Researcher: This site on the arsenate-mycothiol transferase ArsC2, from Planctomycetota, mixes charged, aromatic and aliphatic residues across loops and helices. A binder has to cover greasy surface while compensating any polar groups it strips of water. Ours is a nanobody, numbered sequentially along its chain rather than by an antibody scheme.

The target is: MKRVLILCTGNSCRSQMAEGLWNSLGQPTWEAVSAGSRPAGYVHPLAVRAMGELGIDISNLVSKSVAPYQNENFDLVVTVCDNAKEDCPVFPGAKLTLHWPFEDPAHAEGNDEEKMVMFRRVRDEIRDTISGYLASGT

The starting design is: EVQLVESGGGLVQPGRSLTLSCAASGFTSDNYLMGWYRQAPGKQRELVAAIYSTITKYADSVKGRFTISRDNAKNSIYLQMNSLRPEDTALYYCAAYDFSDGYRLYWGQGTQVTVSS

Folding the sequences together gives this model.
Amino acid sequence: MKRVLILCTGNSCRSQMAEGLWNSLGQPTWEAVSAGSRPAGYVHPLAVRAMGELGIDISNLVSKSVAPYQNENFDLVVTVCDNAKEDCPVFPGAKLTLHWPFEDPAHAEGNDEEKMVMFRRVRDEIRDTISGYLASGT
Amino acid sequence: EVQLVESGGGLVQPGRSLTLSCAASGFTSDNYLMGWYRQAPGKQRELVAAIYSTITKYADSVKGRFTISRDNAKNSIYLQMNSLRPEDTALYYCAAYDFSDGYRLYWGQGTQVTVSS
């Protein structure tokens, strides 16, 4: 069982969706967990909705700090935040580190339906990136 | 500067109701999650209820008894606490998480709720 740690700033949107997608797509080879440097403590409700449209329930996941994971070993650490726009966390205990910048859908404007356009776009970009990685790394 | 001001705490008898209010100011957008946390003496601070847009979440211990609501025109949230129990005694904090401002988490100073006969 390979382990991946997926990091972003808030652990409320991108990394939570990535955790759900990785655990769905990477079975039985991978176990994914996610964390943040500034955790909200709460998964963004629109991320829950966007993932629910794919049949993946992330409503019970927890936005949590990266700190407890610093003493754990991971086969892969992936940051999904955008270094140009935010301070992405660094994880020194990884065998391999990848950086996949995605736009932060939490910054979307408008009503919830207008915001969902951005959540779906980022969800689908994450899904395609994870799928491509898994296909190439097997 | 972001400020959160709680009000409405006090001493109440078990089985009674109380409404907490939190007024928010200083946000540069309306894209934030708001909520109520509580901390009893010697315990960790715990989520009670949260609201984003019209979507709400509650701790299991308060489901069916507490209701969070939001008044966007007043930039305020409320916690209606019904059927209060002694274990609800705590310092209640308003919190806001601003998705547009670097994922900043802001806290109020807290308002005390004491449920005692």

Modeller: All structures and outcomes here are computed, and none has experimental confirmation. Each step is compared with the reference, the best design so far.

Researcher: Predict the consequence of Ala50Met/Tyr103Asn for target engagement.

Modeller: Probably weaker engagement. The edits lengthen a small CDR2 side chain and swap a CDR3 ring for an amide. Neither design can be placed reliably on the target, so contacts offer no explanation.

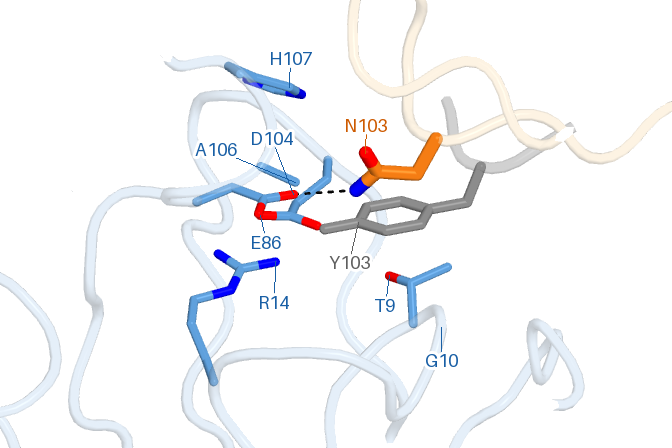
Tyr103Asn, with the old side chain gray, the new one orange, and target residues including Glu86, Asp104 and His107 blue. In every panel, a dashed line is a polar contact in that particular model; some don't hold up in repeat predictions, and the text doesn't count them.

Researcher: How does binding shift, if at all, with Tyr97Phe?

Modeller: It is predicted to shift downward. This CDR3 edit removes only a hydroxyl, but both poses are too uncertain to identify a partner for it.

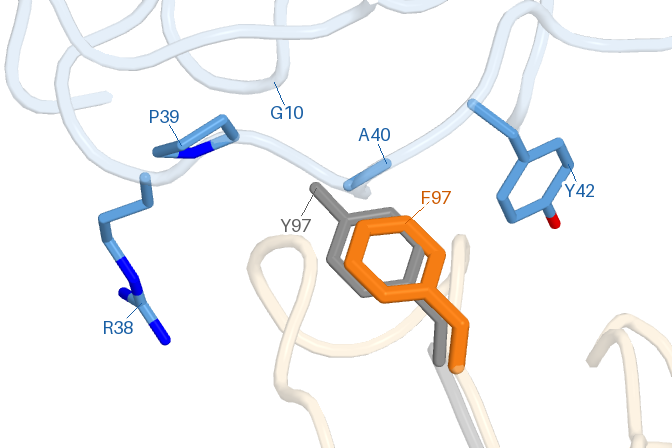
Tyr97Phe with target Arg38, Pro39, Ala40 and Tyr42.

Researcher: Is Asn31Tyr/Tyr52Glu worse at binding than the reference?

Modeller: Yes, it is predicted to be worse. CDR1 gains a ring while CDR2 trades one for a negative charge, again without a trustworthy pose to interpret. The starting design remains the reference.

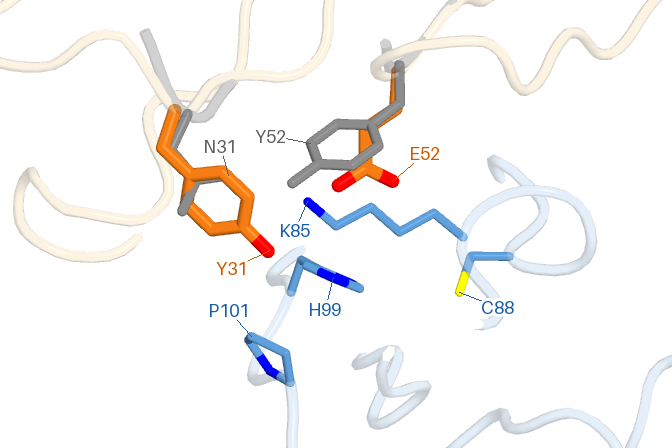
Asn31Tyr/Tyr52Glu, the old binder laid onto the new pose, with target Lys85, Cys88, His99 and Pro101.

Researcher: If Phe99Tyr/Gly102Asp were the only difference, would binding remain the same?

Modeller: No, predicted binding increases, and both CDR3 edits carry forward. A credible pose emerges: binder Tyr99 rests against target His44 and Ala106, and its backbone hydrogen-bonds to target His107. The backbone of binder Asp102 bonds to target Arg38. Replacing a flexible glycine may steady the loop, though neither edit can be credited alone.

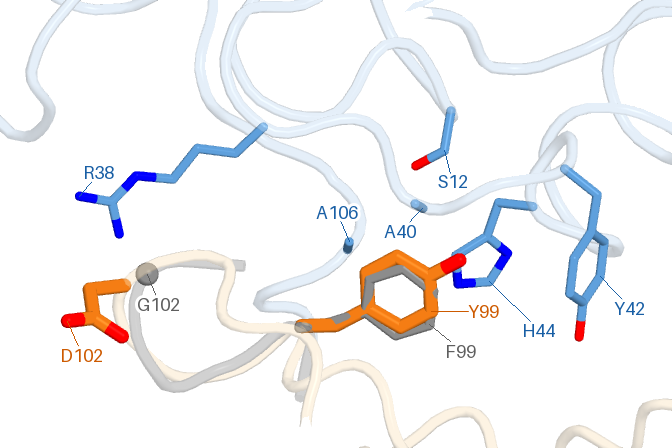
Phe99Tyr/Gly102Asp with target Ser12, Arg38, His44 and Ala106.

Researcher: What does Ser100Asp do to engagement?

Modeller: Much stronger engagement is predicted, making this the reference. In CDR3, serine has no consistent partner, whereas aspartate hydrogen-bonds to target His107. A carboxylate suits a histidine donor, which may outweigh the loss of binder Tyr99's backbone bond to that same residue.

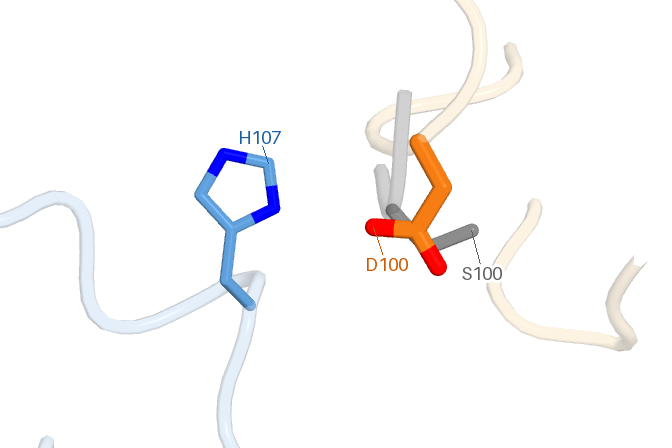
Ser100Asp with target His107.

Researcher: Which way, if either, does binding move with Lys57Tyr?

Modeller: Sharply downward, in the prediction. Both CDR2 side chains lie against target Tyr42, but only lysine hydrogen-bonds to the backbone of target Ser59. A flexible donor seems better able to reach the target's main chain than a rigid ring.

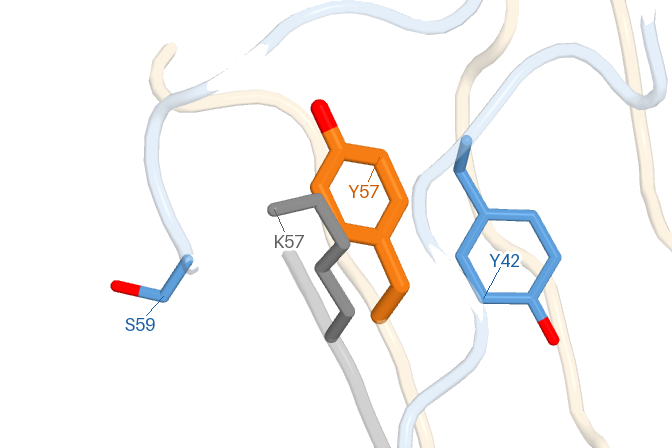
Lys57Tyr with target Tyr42 and Ser59.

Researcher: Is Tyr97Trp/Tyr103Arg a worse binder than the reference?

Modeller: Yes, it is predicted to be far worse. In the reference's CDR3, Tyr97 lies along target Arg38, Pro39 and Ala40 and bonds to the Arg38 backbone, while binder Tyr103 hydrogen-bonds to target Glu86, Asp104 and His107. With a larger ring and a cation in their places, the pose becomes unreliable, and the blame cannot be divided.

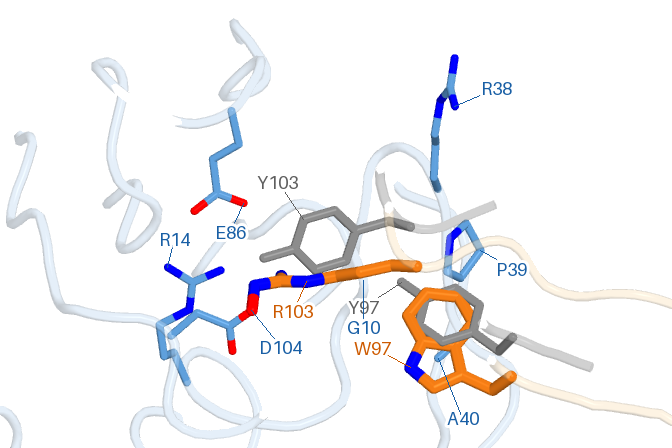
Tyr97Trp/Tyr103Arg with target Arg38, Pro39, Ala40, Glu86 and Asp104.

Researcher: With Tyr32Ile alone, would binding stay the same?

Modeller: No, it is expected to decrease. Neither residue at this CDR1 position keeps in touch with the target, yet binder Tyr52 loses its packing against target Leu46. The ring at 32 may therefore support neighbouring loops.

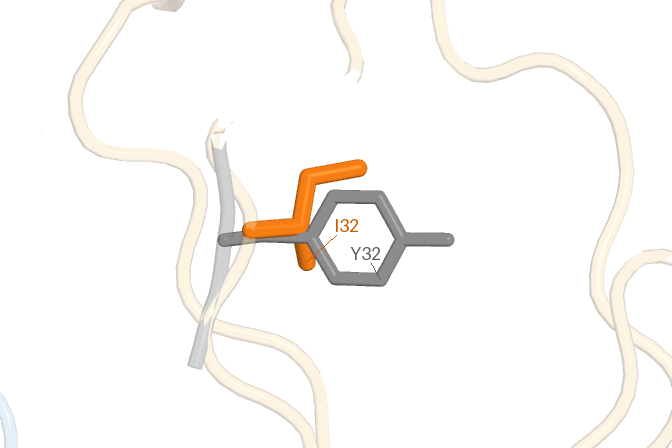
Tyr32Ile, with no target residue close enough to draw.

Researcher: Predict how Leu33Ile/Tyr103Lys affects engagement.

Modeller: Probably much stronger engagement, and both edits join the reference. In CDR1, leucine contacts target Tyr42, while isoleucine also reaches target Pro45. In CDR3, lysine gives up the tyrosine's hydrogen-bond network and bonds to target Arg38 through its backbone.

Elsewhere, binder Gly35 gains a backbone bond to target Tyr42, and framework Tyr37 meets that ring and bonds to the backbone of target Gly41. Binder Lys57 leaves target Tyr42, and binder Tyr97 loses its bond to target Arg38 and contact with Pro39. The nanobody appears to settle differently around target Tyr42, though neither edit is isolated.

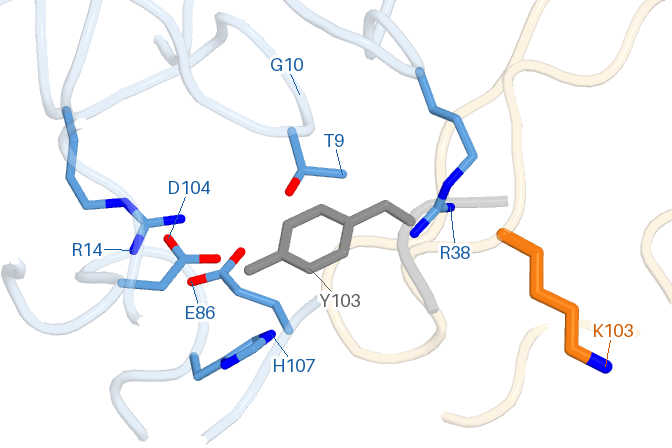
Tyr103Lys with target Arg38, Glu86, Asp104 and His107.

Researcher: How does binding shift, if at all, with Ile33Phe/Lys103Tyr?

Modeller: Modelled binding falls steeply. Binder Tyr103 recovers its bonds to target Glu86, Asp104 and His107, but binder Phe33 misses target Pro45, and the new contacts of binder Gly35 and Tyr37 disappear. This suggests that the fit around target Tyr42 matters more than the recovered network.

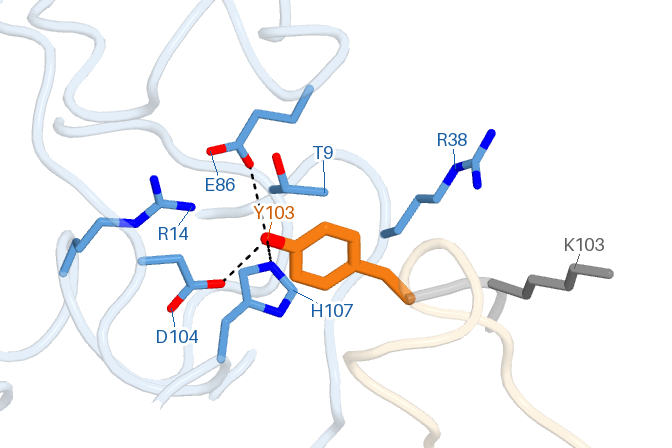
Lys103Tyr with target Thr9, Arg38, Glu86, Asp104 and His107.

Researcher: Does Ile55Glu/Lys57Gln bind worse than the reference?

Modeller: No, it is predicted to be about equivalent, so the reference stands. In CDR2, Glu55 keeps isoleucine's contact with target Pro45 and adds target Leu46 and a salt bridge to target Arg49, but sits near the like-charged target Asp112. Binder Gln57 touches target Pro45 and bonds to the backbone of target Val43 instead of Ser59. Gains and costs plausibly cancel.

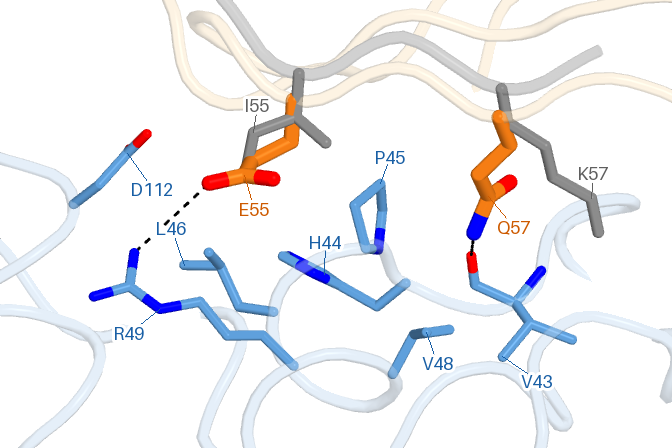
Ile55Glu/Lys57Gln with target Val43, Pro45, Leu46, Arg49 and Asp112.

Researcher: Would binding be unchanged with Ile33Ala/Lys57Phe?

Modeller: No, a large decrease is predicted, with no dependable pose. Alanine removes most of the side chain that touches target Tyr42 and Pro45, and phenylalanine cannot supply lysine's bond to target Ser59. Either loss could be responsible.

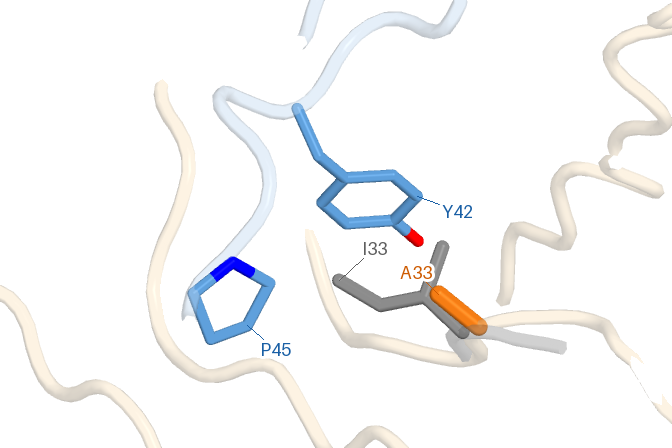
Ile33Ala with target Tyr42 and Pro45.

Researcher: What is the consequence of Ile55His/Asp100Ser for engagement?

Modeller: Essentially no change is predicted, and neither edit is kept. Binder His55 retains contact with target Pro45, adds target Leu46 and hydrogen-bonds to target Asp112. Binder Asp100 by now only grazes target Ala106 and His107; serine has no lasting contact, while binder Asp102 comes against that histidine. Aspartate at 100 may matter less in this pose, or the new contacts may offset its loss.

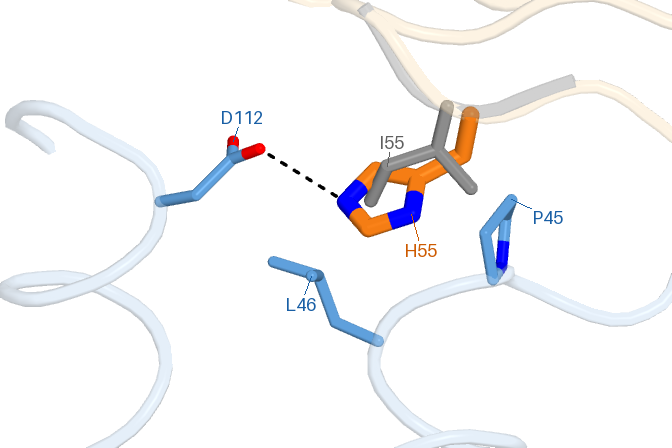
Ile55His with target Pro45, Leu46 and Asp112.

Researcher: Does binding shift with Ile33Val/Tyr99Leu?

Modeller: It is predicted to shift far downward, and the pose becomes uncertain. Valine shortens the side chain facing target Tyr42 and Pro45. Binder Tyr99 bonds to target Ser12 and lies against target His44 and Ala106, and leucine offers neither its hydroxyl nor its flat ring. Both edits may contribute.

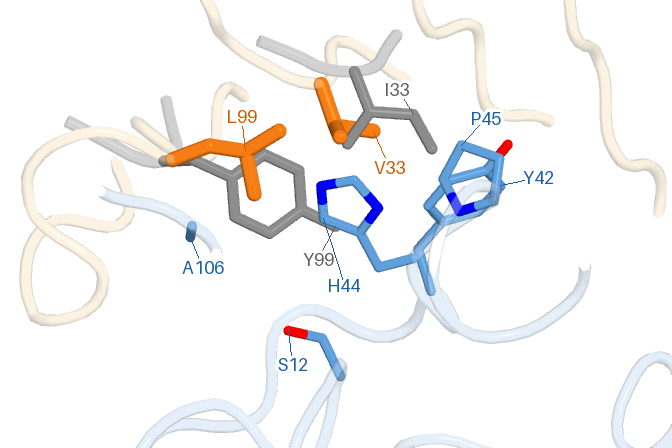
Ile33Val/Tyr99Leu with target Ser12, Tyr42, His44, Pro45 and Ala106.

Researcher: Is Met34Leu/Leu105Asn worse at binding?

Modeller: Yes, far worse by prediction. Position 34 in CDR1 only brushes target Tyr42 either way. In CDR3, Leu105 covers target Ala40 and Tyr42, whereas asparagine bonds to the backbone of target Pro39. Binder Ile33, Gly35 and Tyr52 also lose their holds on target Pro45, Tyr42 and Leu46, respectively. New CDR3 contacts apparently cannot repay the lost hydrophobic cover, though the edits are not separated.

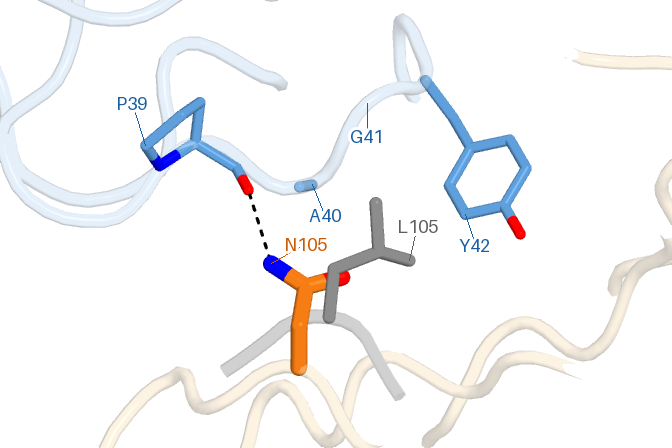
Leu105Asn with target Pro39, Ala40, Gly41 and Tyr42.

Researcher: If Asp100Tyr were the only difference, would binding remain the same?

Modeller: No, computed binding decreases. Like the aspartate, the ring only skims target His107, but binder Asp102 loses its backbone bond to target Arg38. The added bulk may disturb CDR3.

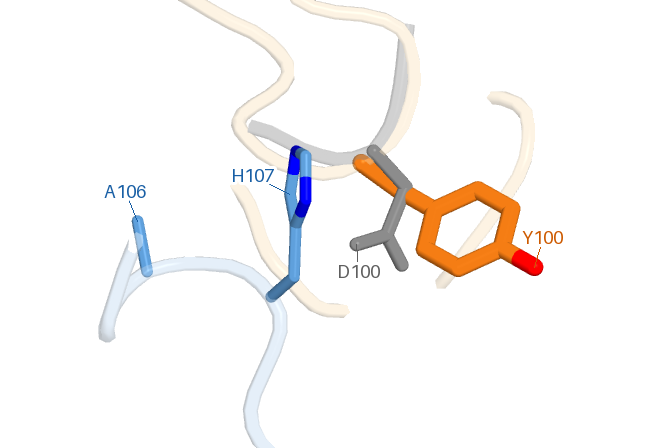
Asp100Tyr with target Ala106 and His107.

Researcher: Which design comes out best overall?

Modeller: The one carrying Leu33Ile/Phe99Tyr/Ser100Asp/Gly102Asp/Tyr103Lys. It has a confidently modelled interface and is predicted to bind far better than the start.

Its sequence is: EVQLVESGGGLVQPGRSLTLSCAASGFTSDNYIMGWYRQAPGKQRELVAAIYSTITKYADSVKGRFTISRDNAKNSIYLQMNSLRPEDTALYYCAAYDYDDDKRLYWGQGTQVTVSS

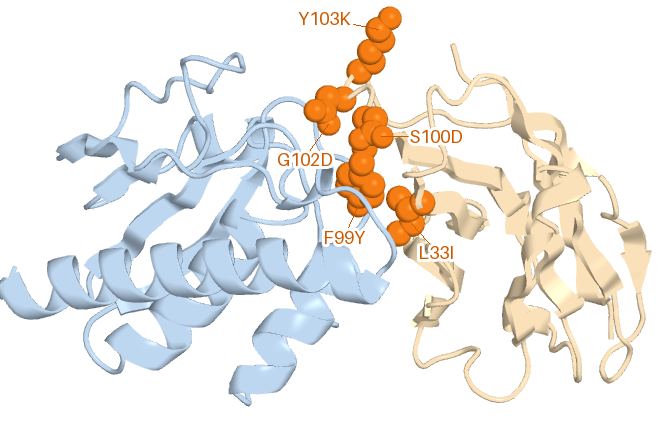
The whole final complex, target pale blue and binder pale orange, with side chains that differ from the start as orange spheres.

Researcher: What does this target want from a binder?

Modeller: The predictions favor enclosing target Tyr42 with binder Ile33, Tyr37, Leu47, Ala50 and Leu105, supported by backbone bonds from binder Gly35 and Ala95. They also favor tyrosines at binder 52, against target His44, Pro45 and Leu46; at 97, against target Ala40; and at 99, reaching target Ser12, His44 and Ala106. The backbones of binder Asp102 and Lys103 hold target Arg38, and binder 57 appears to need a flexible donor such as lysine or glutamine.

Elsewhere on the binder, position 55 tolerates polar replacements in the pairs tried, 100 suits a small residue, preferably aspartate, and Tyr32 is worth keeping despite lacking a steady contact. The predictions argue against aromatic rings at 57 or 100 and, from paired edits only, against a smaller or aromatic residue at 33, leucine at 99 or asparagine at 105. Above all, they discourage gaining hydrogen bonds at the expense of the fit around target Tyr42 and Pro45.